User: The target is a polymerase nucleotidyl transferase domain-containing protein from Actinomycetota.

Target sequence: MDWEAWLRTAAKRPSDHETEKRDRAEREIRDALSEYEPLRGRPYRVYAKGSYVNNTNVRLNFDVDIAVEYEGYFYSDLSFDLKGQDKSVVGVVDSDDPYERDDFKADIRRALENAFGKPSITEGDIAYRVRENKTTLPADVVPSWEYRRYDRIVNGVPVFHIGSRVYPKSGGFKNNFPAIQLRNGRAKTQATSRRYKRMVRALKKLQMKLVNDRVLEKELPSYLVECIVYNVPNQYFNHSTYLADMRAVLAYIFNETLPAGNWNDWHEVHELTYLFRGGGAWSREDVHNLASETWDYIGFD

Starting minibinder: RYRFDLDKERNYIEDLFDFFQDLRDGDGSGFDNLDPEDVYYLFDVFRYYFERHYDYFYERFGFGPSDLDRLDRFLYD

Predicted starting complex, target first:
């Protein structure tokens, strides 16, 4: 097999068709919410989001995830570098907004039901699934809330990391940083002459090929693939061929995911959360195996 | 749960505006000890305030979306 040609194809961006589907789904969801009178004038944003939903280890059944984020109040966290400090040092004020989380979820569901029909809407743990029909694409609509992680005060200004919080039906909450994830991914793409995202796409396609050929039992989540490639230093993306870049990337991932490697210091793409330290569902061993099996499958020595 | 209070956060907005104006003008005298990463996090906070208080930025500073785009390019180029 000509692996260089294969990798160059696998590394290609999503098609214009896929991009258009995401844009249309976002527009249709925004329109559905704007036409629902109880949501008129309420401070929310609608935006497409990618693999940060996968941070909860929920496998996406659709190509498109749409966040609907309430911004009338925010949740905050001072429990990191500002632990033990009073909230007055960051100037936050308690909200007296009577609009509760369950009110927002219910209004989102009703807006979607009004626009797409009740049978088209299925409630999952973190999302309302809008099924495919003649006028809409399948989408997961995720009720979300603004989240501020306050880590420091710089020249008298409280510095917070802007994030998004979801409250699953199963309980608890999950925080994510979609804006920082996008920024850091963009920065690494620029710093690697666009090779970072190309290698992410290529590795995602390789694991699909390995699963289809029954070399792997299942795919790792797309977000996890983005994170493990993100942790590969920029210098490993500097070769003249995609094949040489993939070889270097796989070797680094294999070596650093050995028990004695640096995998425990790896971060998610936004760099605010350790990838493997949270007692999460992601397995260092599964990542190591992906690197090993992909190496052998391509025929690297 | 918390809400934005312009009276409490106005000084932060003005300090951030002054900071990025000084930085763009090449006045780095107050920034010698800042981690470069902190500058990007301060810009995230600045963008957050701009997005939520567009009229305030326009009326107070004459600052609009094209100005934010120029600052973004300055910081990341």
């Amino acid at each position: 097999m000509d692996w260089e040609a294969w990798l160059r194809t696998a590394a290609k961006r999503p098609s214009d068709h896929e991009t258009e589907k995401r844009d249309r789904a976002e527009r249709e969801i925004r329109d559905a919410l704007s036409e629902y009178e109880p949501l008129r004038g309420r401070p929310y944003r609608v935006y497409a989001k990618g693999s940060y939903v996968n941070n909860t280890n929920v496998r996406l059944n659709f190509d498109v995830d749409i966040a609907v984020e309430y911004e009338g109040y925010f949740y905050s966290d001072l429990s990191f570098d500002l632990k033990g400090q009073d909230k007055s040092v960051v100037g936050v004020v308690d909200s007296d907004d009577p609009y509760e989380r369950d009110d927002f979820k219910a209004d989102i569901r009703r807006a979607l039901e009004n626009a797409f029909g009740k049978p088209s809407i299925t409630e999952g743990d973190i999302a309302y699934r809008v099924r495919e029909n003649k006028t809409t694409l399948p989408a997961d609509v995720v009720p979300s809330w603004e989240y501020r992680r306050y880590d420091r005060i710089v020249n008298g200004v409280p510095v917070f990391h802007i994030g998004s919080r979801v409250y699953p039906k199963s309980g608890g909450f999950k925080n994510n940083f979609p804006a920082i994830q996008l920024r850091n991914g963009r920065a690494k793409t620029q710093a690697t002459s666009r090779r970072y995202k190309r290698m992410v796409r290529a590795l995602k396609k390789l694991q699909m090929k390995l699963v289809n050929d029954r070399v792997l039992e299942k795919e790792l989540p797309s977000y996890l693939v983005e994170c493990i490639v993100y942790n590969v230093p920029n210098q490993y993306f500097n070769h003249s061929t995609y094949l040489a870049d993939m070889r270097a990337v796989l070797a680094y991932i294999f070596n650093e995911t050995l028990p004695a490697g640096n995998w425990n210091d790896w971060h998610e793409v936004h760099e605010l959360t350790y990838l493997f330290r949270g007692g999460g569902a992601w397995s260092r061993e599964d990542v190591h195996n992906l690197a090993s099996e992909t190496w052998d499958y391509i025929g690297f020595d | 749960r918390y809400r934005f209070d312009l009276d409490k956060e106005r000084n932060y907005i003005e300090d951030l505006f002054d900071f990025f104006q000084d930085l763009r003008d090449g006045d780095g005298s107050g920034f010698d000890n800042l981690d470069p990463e902190d500058v990007y996090y301060l810009f995230d906070v600045f963008r957050y305030y701009f997005e939520r208080h567009y009229d305030y930025f326009y009326e107070r500073f004459g600052f609009g979306p094209s100005d934010l785009d120029r600052l973004d390019r300055f910081l990341y180029d």

Reply: All structures and binding effects here are computed estimates, untested by experiment.

User: What happens with Y12F, Y48L and Y49F in the binder?

Reply: The calculation strongly disfavors them. Originally, Tyr12 rests on the target's Val157 and Pro158, Tyr48 hydrogen-bonds to its Glu146 and Arg148, and Tyr49 grazes its Phe160. Losing Tyr48's ring and hydroxyl may matter, but the candidate has no reliable modeled placement to show why.

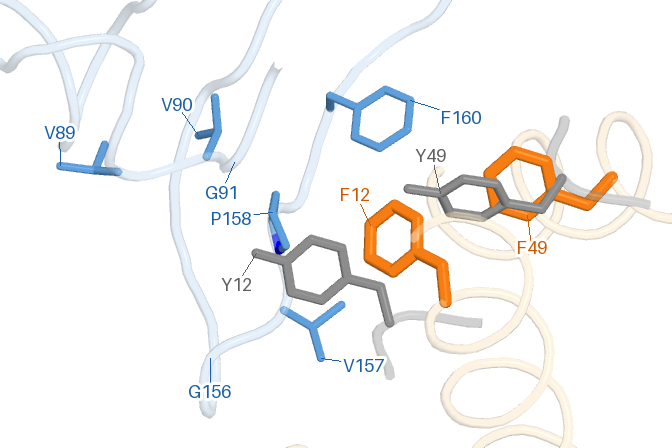
Y12F and Y49F near target Val157, Pro158 and Phe160, with old side chains gray, new ones orange and target residues blue. The close-ups each come from a single predicted structure, whose polar contacts are dashed; the text goes by what most predictions agree on, which may be fewer bonds.

User: And Y2D, R3K and D15Y?

Reply: This candidate comes out ahead in the prediction and becomes the baseline. In the binder's first strand, Asp2 keeps tyrosine's backbone pairing with target Phe74, adding hydrogen bonds to Ser76 and a salt bridge to Lys87. Lys3 gains a salt bridge to target Asp96. In the first helix, Tyr15 packs against target Val157, which aspartate only brushed, and hydrogen-bonds to Asn155. Any of these could contribute.

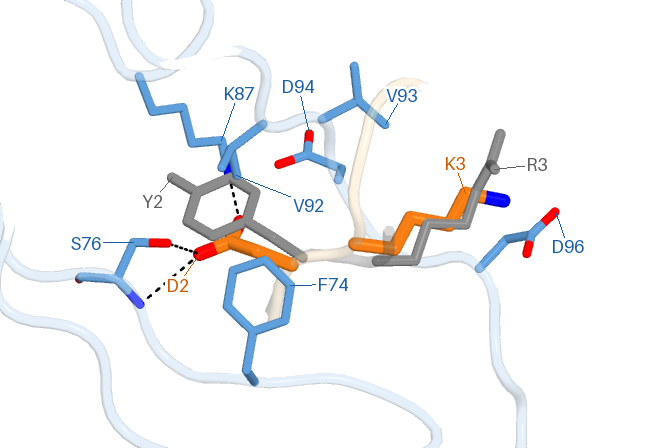
Y2D and R3K with target Phe74, Ser76, Lys87 and Asp96.

User: What about R1K, Y12W, L34A and Y41E?

Reply: The prediction is about level, so the baseline stays. Trp12 reaches beyond target Pro158 to Val90, Gly91 and Val157, and Glu41 trades packing on target His161 for a salt bridge to Arg152. Lys1 loses touch with target Tyr75 and Tyr99, while Ala34 gives up only faint contacts. Gains and losses may cancel.

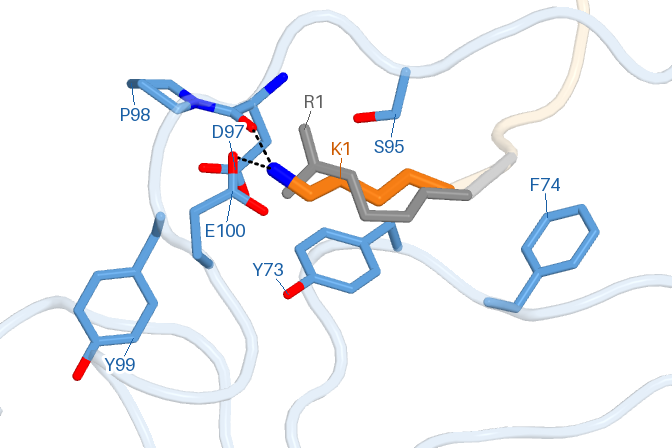
R1K with target Tyr73, Tyr99 and Glu100.

User: How do R1K, D2E and Y12A fare?

Reply: They give a predicted loss. Glu2 retains aspartate's partners and Lys1 keeps most of arginine's, but Ala12 no longer reaches target Pro158. Removing that ring is a plausible cause, though it is not isolated.

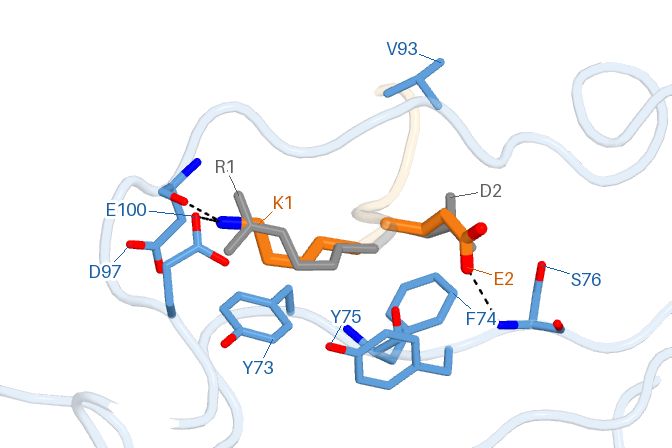
D2E and R1K with target Phe74, Ser76 and Glu100.

User: Suppose R1K comes with D38E?

Reply: There is no clear predicted change, and neither is kept. Lys1 preserves the salt bridge to target Glu100. Glu38, in the third helix, loses aspartate's bridge to target Arg152, apparently at little cost.

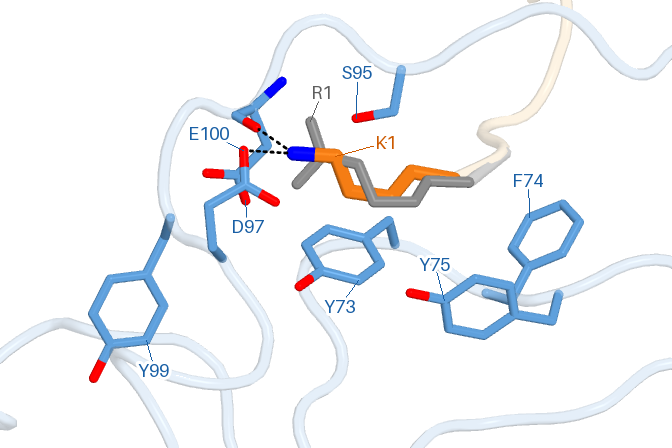
R1K with target Tyr73, Tyr75 and Glu100.

User: What of Y12H, D38E, R47F and Y49F?

Reply: The candidate underperforms in silico. His12 still meets target Pro158, and here Glu38 holds the Arg152 bridge. Phe47 removes a positive charge near target Arg183, and Phe49 sheds a marginal contact with Phe160. These contacts do not explain the loss.

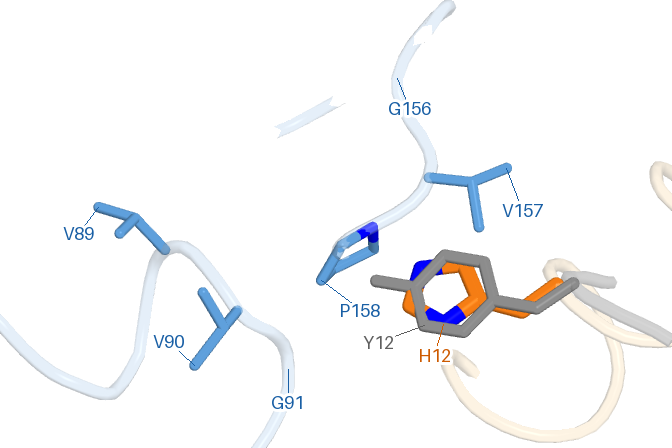
Y12H with target Val157 and Pro158.

User: And K3L, D5E, Y15N and D44T?

Reply: These come out behind in the prediction. Leu3 and Thr44, both uncharged, forfeit salt bridges to target Asp96 and Arg183, respectively. Asn15 loses tyrosine's hold on target Asn155 and scarcely reaches Val157. Glu5 keeps the backbone bond to target Gly91, so the other mutations are likelier causes.

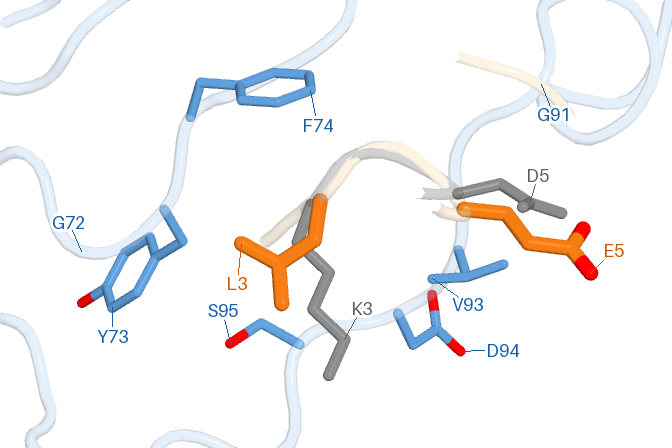
K3L and D5E with target Tyr73, Gly91 and Val93.

User: What do D2K, D5T and D38V do?

Reply: They bring a large predicted loss, with no dependable binding arrangement. The baseline's Asp2 and Asp38 pair with target Lys87 and Arg152, and Asp5 bonds through its backbone to Gly91. Reversing one charge and removing the others could undermine those attachments.

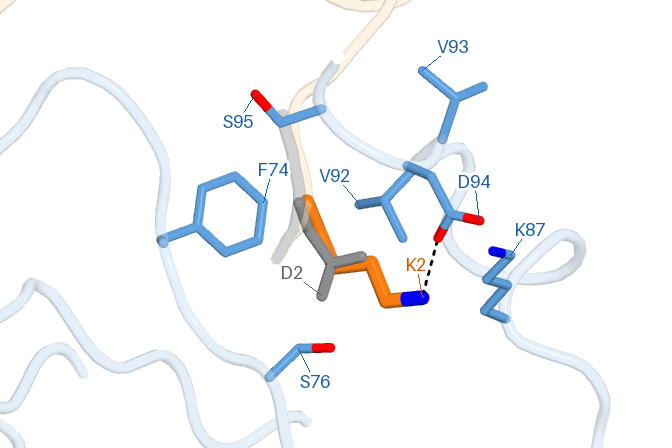
D2K with target Ser76, Lys87 and Asp94.

User: How about Y12F with R52N?

Reply: The calculation disfavors the pair. Phe12 keeps target Pro158 and adds Val90 and Val157, but the short, neutral Asn52 loses arginine's salt bridge to target Glu146. That lost charge pairing may outweigh the extra packing.

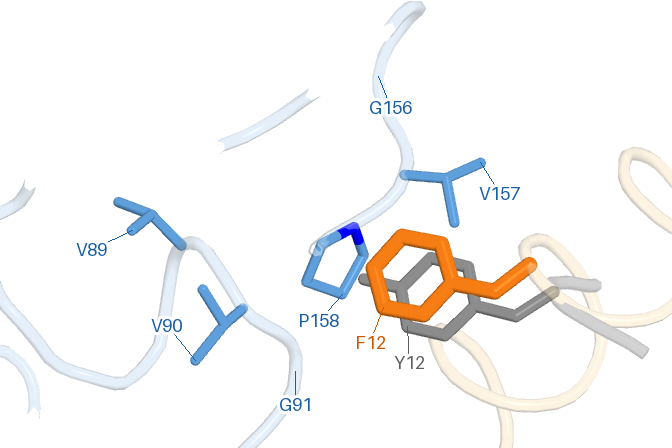
Y12F with target Val90, Val157 and Pro158.

User: And D44N with Y48R?

Reply: A predicted loss results. Asn44 cannot form aspartate's salt bridge to target Arg183. Arg48 pairs with target Glu146, but puts positive charge beside Arg148, where tyrosine made a hydrogen bond. A neutral hydroxyl may better suit these oppositely charged neighbors.

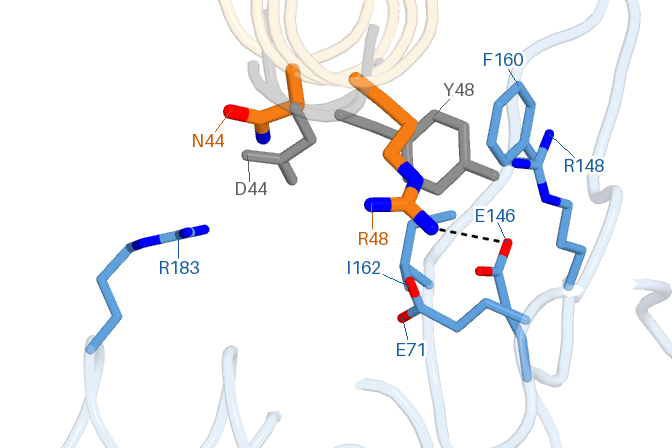
Y48R and D44N with target Glu146, Arg148 and Arg183.

User: What follows from K8D, R47F and Y48F?

Reply: This candidate falls behind in the prediction. Phe48 still packs on target Phe160 and Ile162 but lacks the hydroxyl that bonded to Glu146 and Arg148. Asp8 also loses lysine's hydrogen bond to the target's Ser88 backbone, and Phe47 makes no lasting contact. The hydroxyl's own contribution remains uncertain.

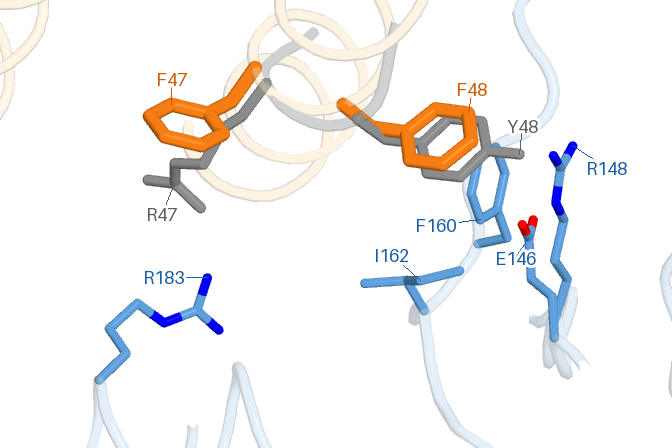
Y48F and R47F with target Glu146, Arg148, Phe160 and Arg183.

User: What about R1K and Y54P?

Reply: They tie with the baseline in silico and are set aside. Lys1 again loses the bond to target Tyr99 while holding Glu100, suggesting either positive residue serves. Position 54, in the fourth helix, has no stable target contact before or after.

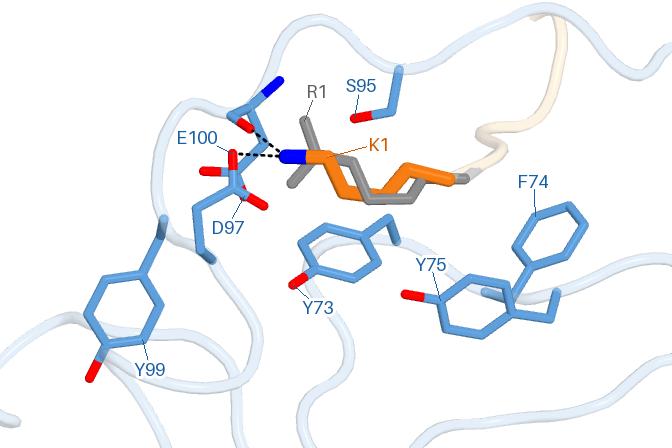
R1K with target Tyr99 and Glu100.

User: And K3H, D5R, K8E and L16K?

Reply: The prediction puts them far behind, without a trustworthy bound structure. In the baseline, these positions meet target Asp96, Gly91, Ser88 and Val157, respectively. Swapping charges and placing lysine against a hydrophobic valine could be disruptive, but the effects cannot be separated.

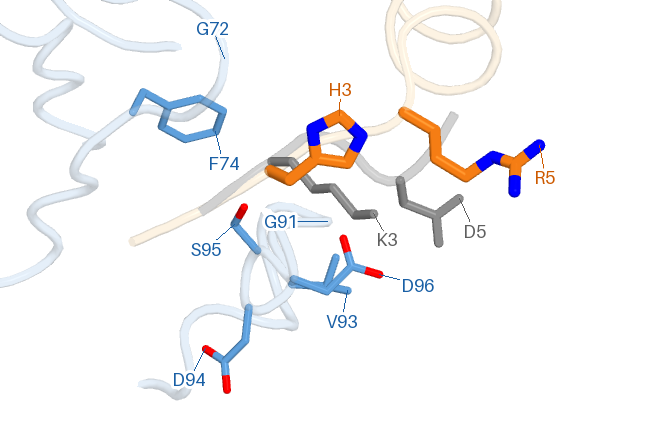
K3H and D5R with target Gly91, Val93 and Asp96.

User: How do E9V and R52K compare?

Reply: They outperform the baseline in silico and are carried forward. Lys52 keeps the salt bridge to target Glu146 without arginine's close approach to the positive Arg148, perhaps easing repulsion. Val9 lightly touches target Gly91, whereas glutamate had no steady partner. Either could help.

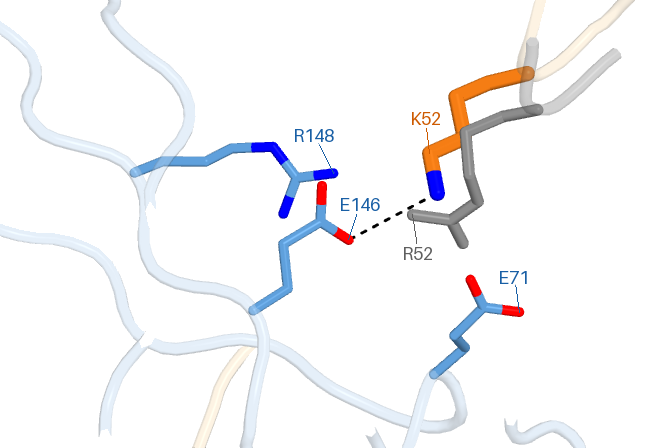
R52K with target Glu71, Glu146 and Arg148.

User: What about D2R, F4L, K8R and L34P?

Reply: The calculation disfavors them. Arg2 gains a salt bridge to target Asp94 but confronts Lys87's like charge. Leu4 trades the ring's packing on target Phe74 and Arg148 for Gly91 and Val92. Arg8 loses the bond to target Ser88, while Pro34 stays peripheral. Binder Asp5 also loses its backbone bond, suggesting a less well-seated strand.

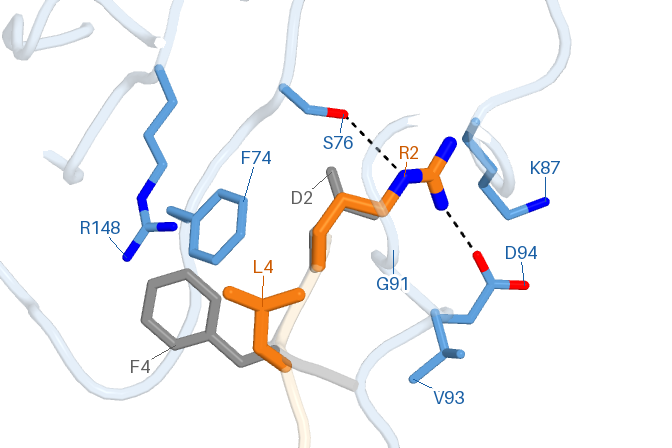
D2R and F4L with target Phe74, Lys87, Asp94 and Arg148.

User: And D38E, Y41Q, Y54P and P65R?

Reply: They yield a predicted gain and form the new baseline. Glu38 keeps the salt bridge to target Arg152 and packs against it instead of Val154. Gln41 replaces tyrosine's packing on that arginine with a hydrogen bond, still touching Val159. Positions 54 and 65 make no steady target contact. Better polar pairing around Arg152 is a possible explanation, though no mutation is isolated.

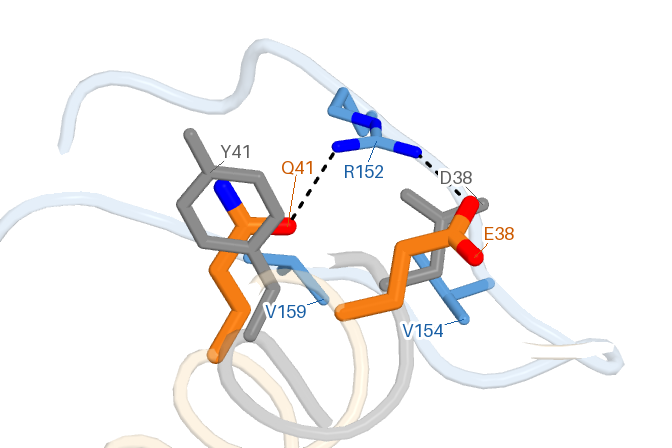
Y41Q and D38E with target Arg152, Val154 and Val159.

User: Which design is best overall, and what does this target want?

Reply: That last candidate, which comes out far ahead of the start in the prediction: RDKFDLDKVRNYIEYLFDFFQDLRDGDGSGFDNLDPEEVYQLFDVFRYYFEKHPDYFYERFGFGRSDLDRLDRFLYD

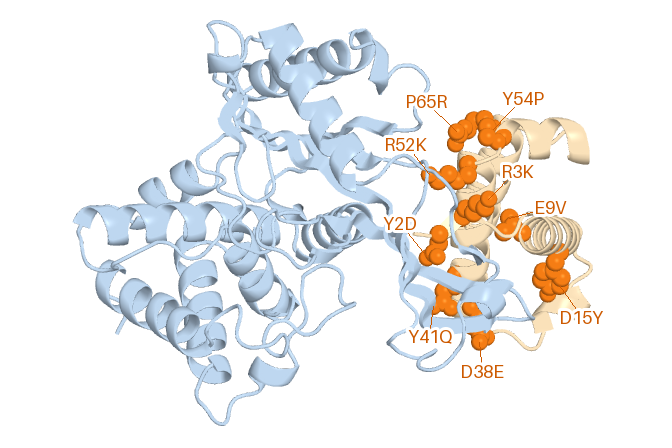
The final complex, with the target pale blue, the binder pale orange and side chains changed from the start as orange spheres.

The predictions favor an opening strand whose backbone pairs with target Phe74 and Val93. Its side chains are positive at binder positions 1 and 3 for target Glu100 and Asp96, acidic at 2 for Lys87, and aromatic at 4 against Phe74.

In the first helix, they favor Lys8 near target Ser88, with large aromatics at 12 and 15 and Leu16 covering target Val157 and Pro158. In the third, binder Glu38 and Gln41 meet target Arg152, Leu42 and Val45 supply hydrophobic packing, Tyr48 bonds to target Glu146 and Arg148, and Lys52 pairs with Glu71 and Glu146.

The calculations argue against positive charge at binder position 2, small residues at 12 or 15, neutralizing 44 or 52, and replacing Tyr48, though all these preferences are inferred from combined mutations.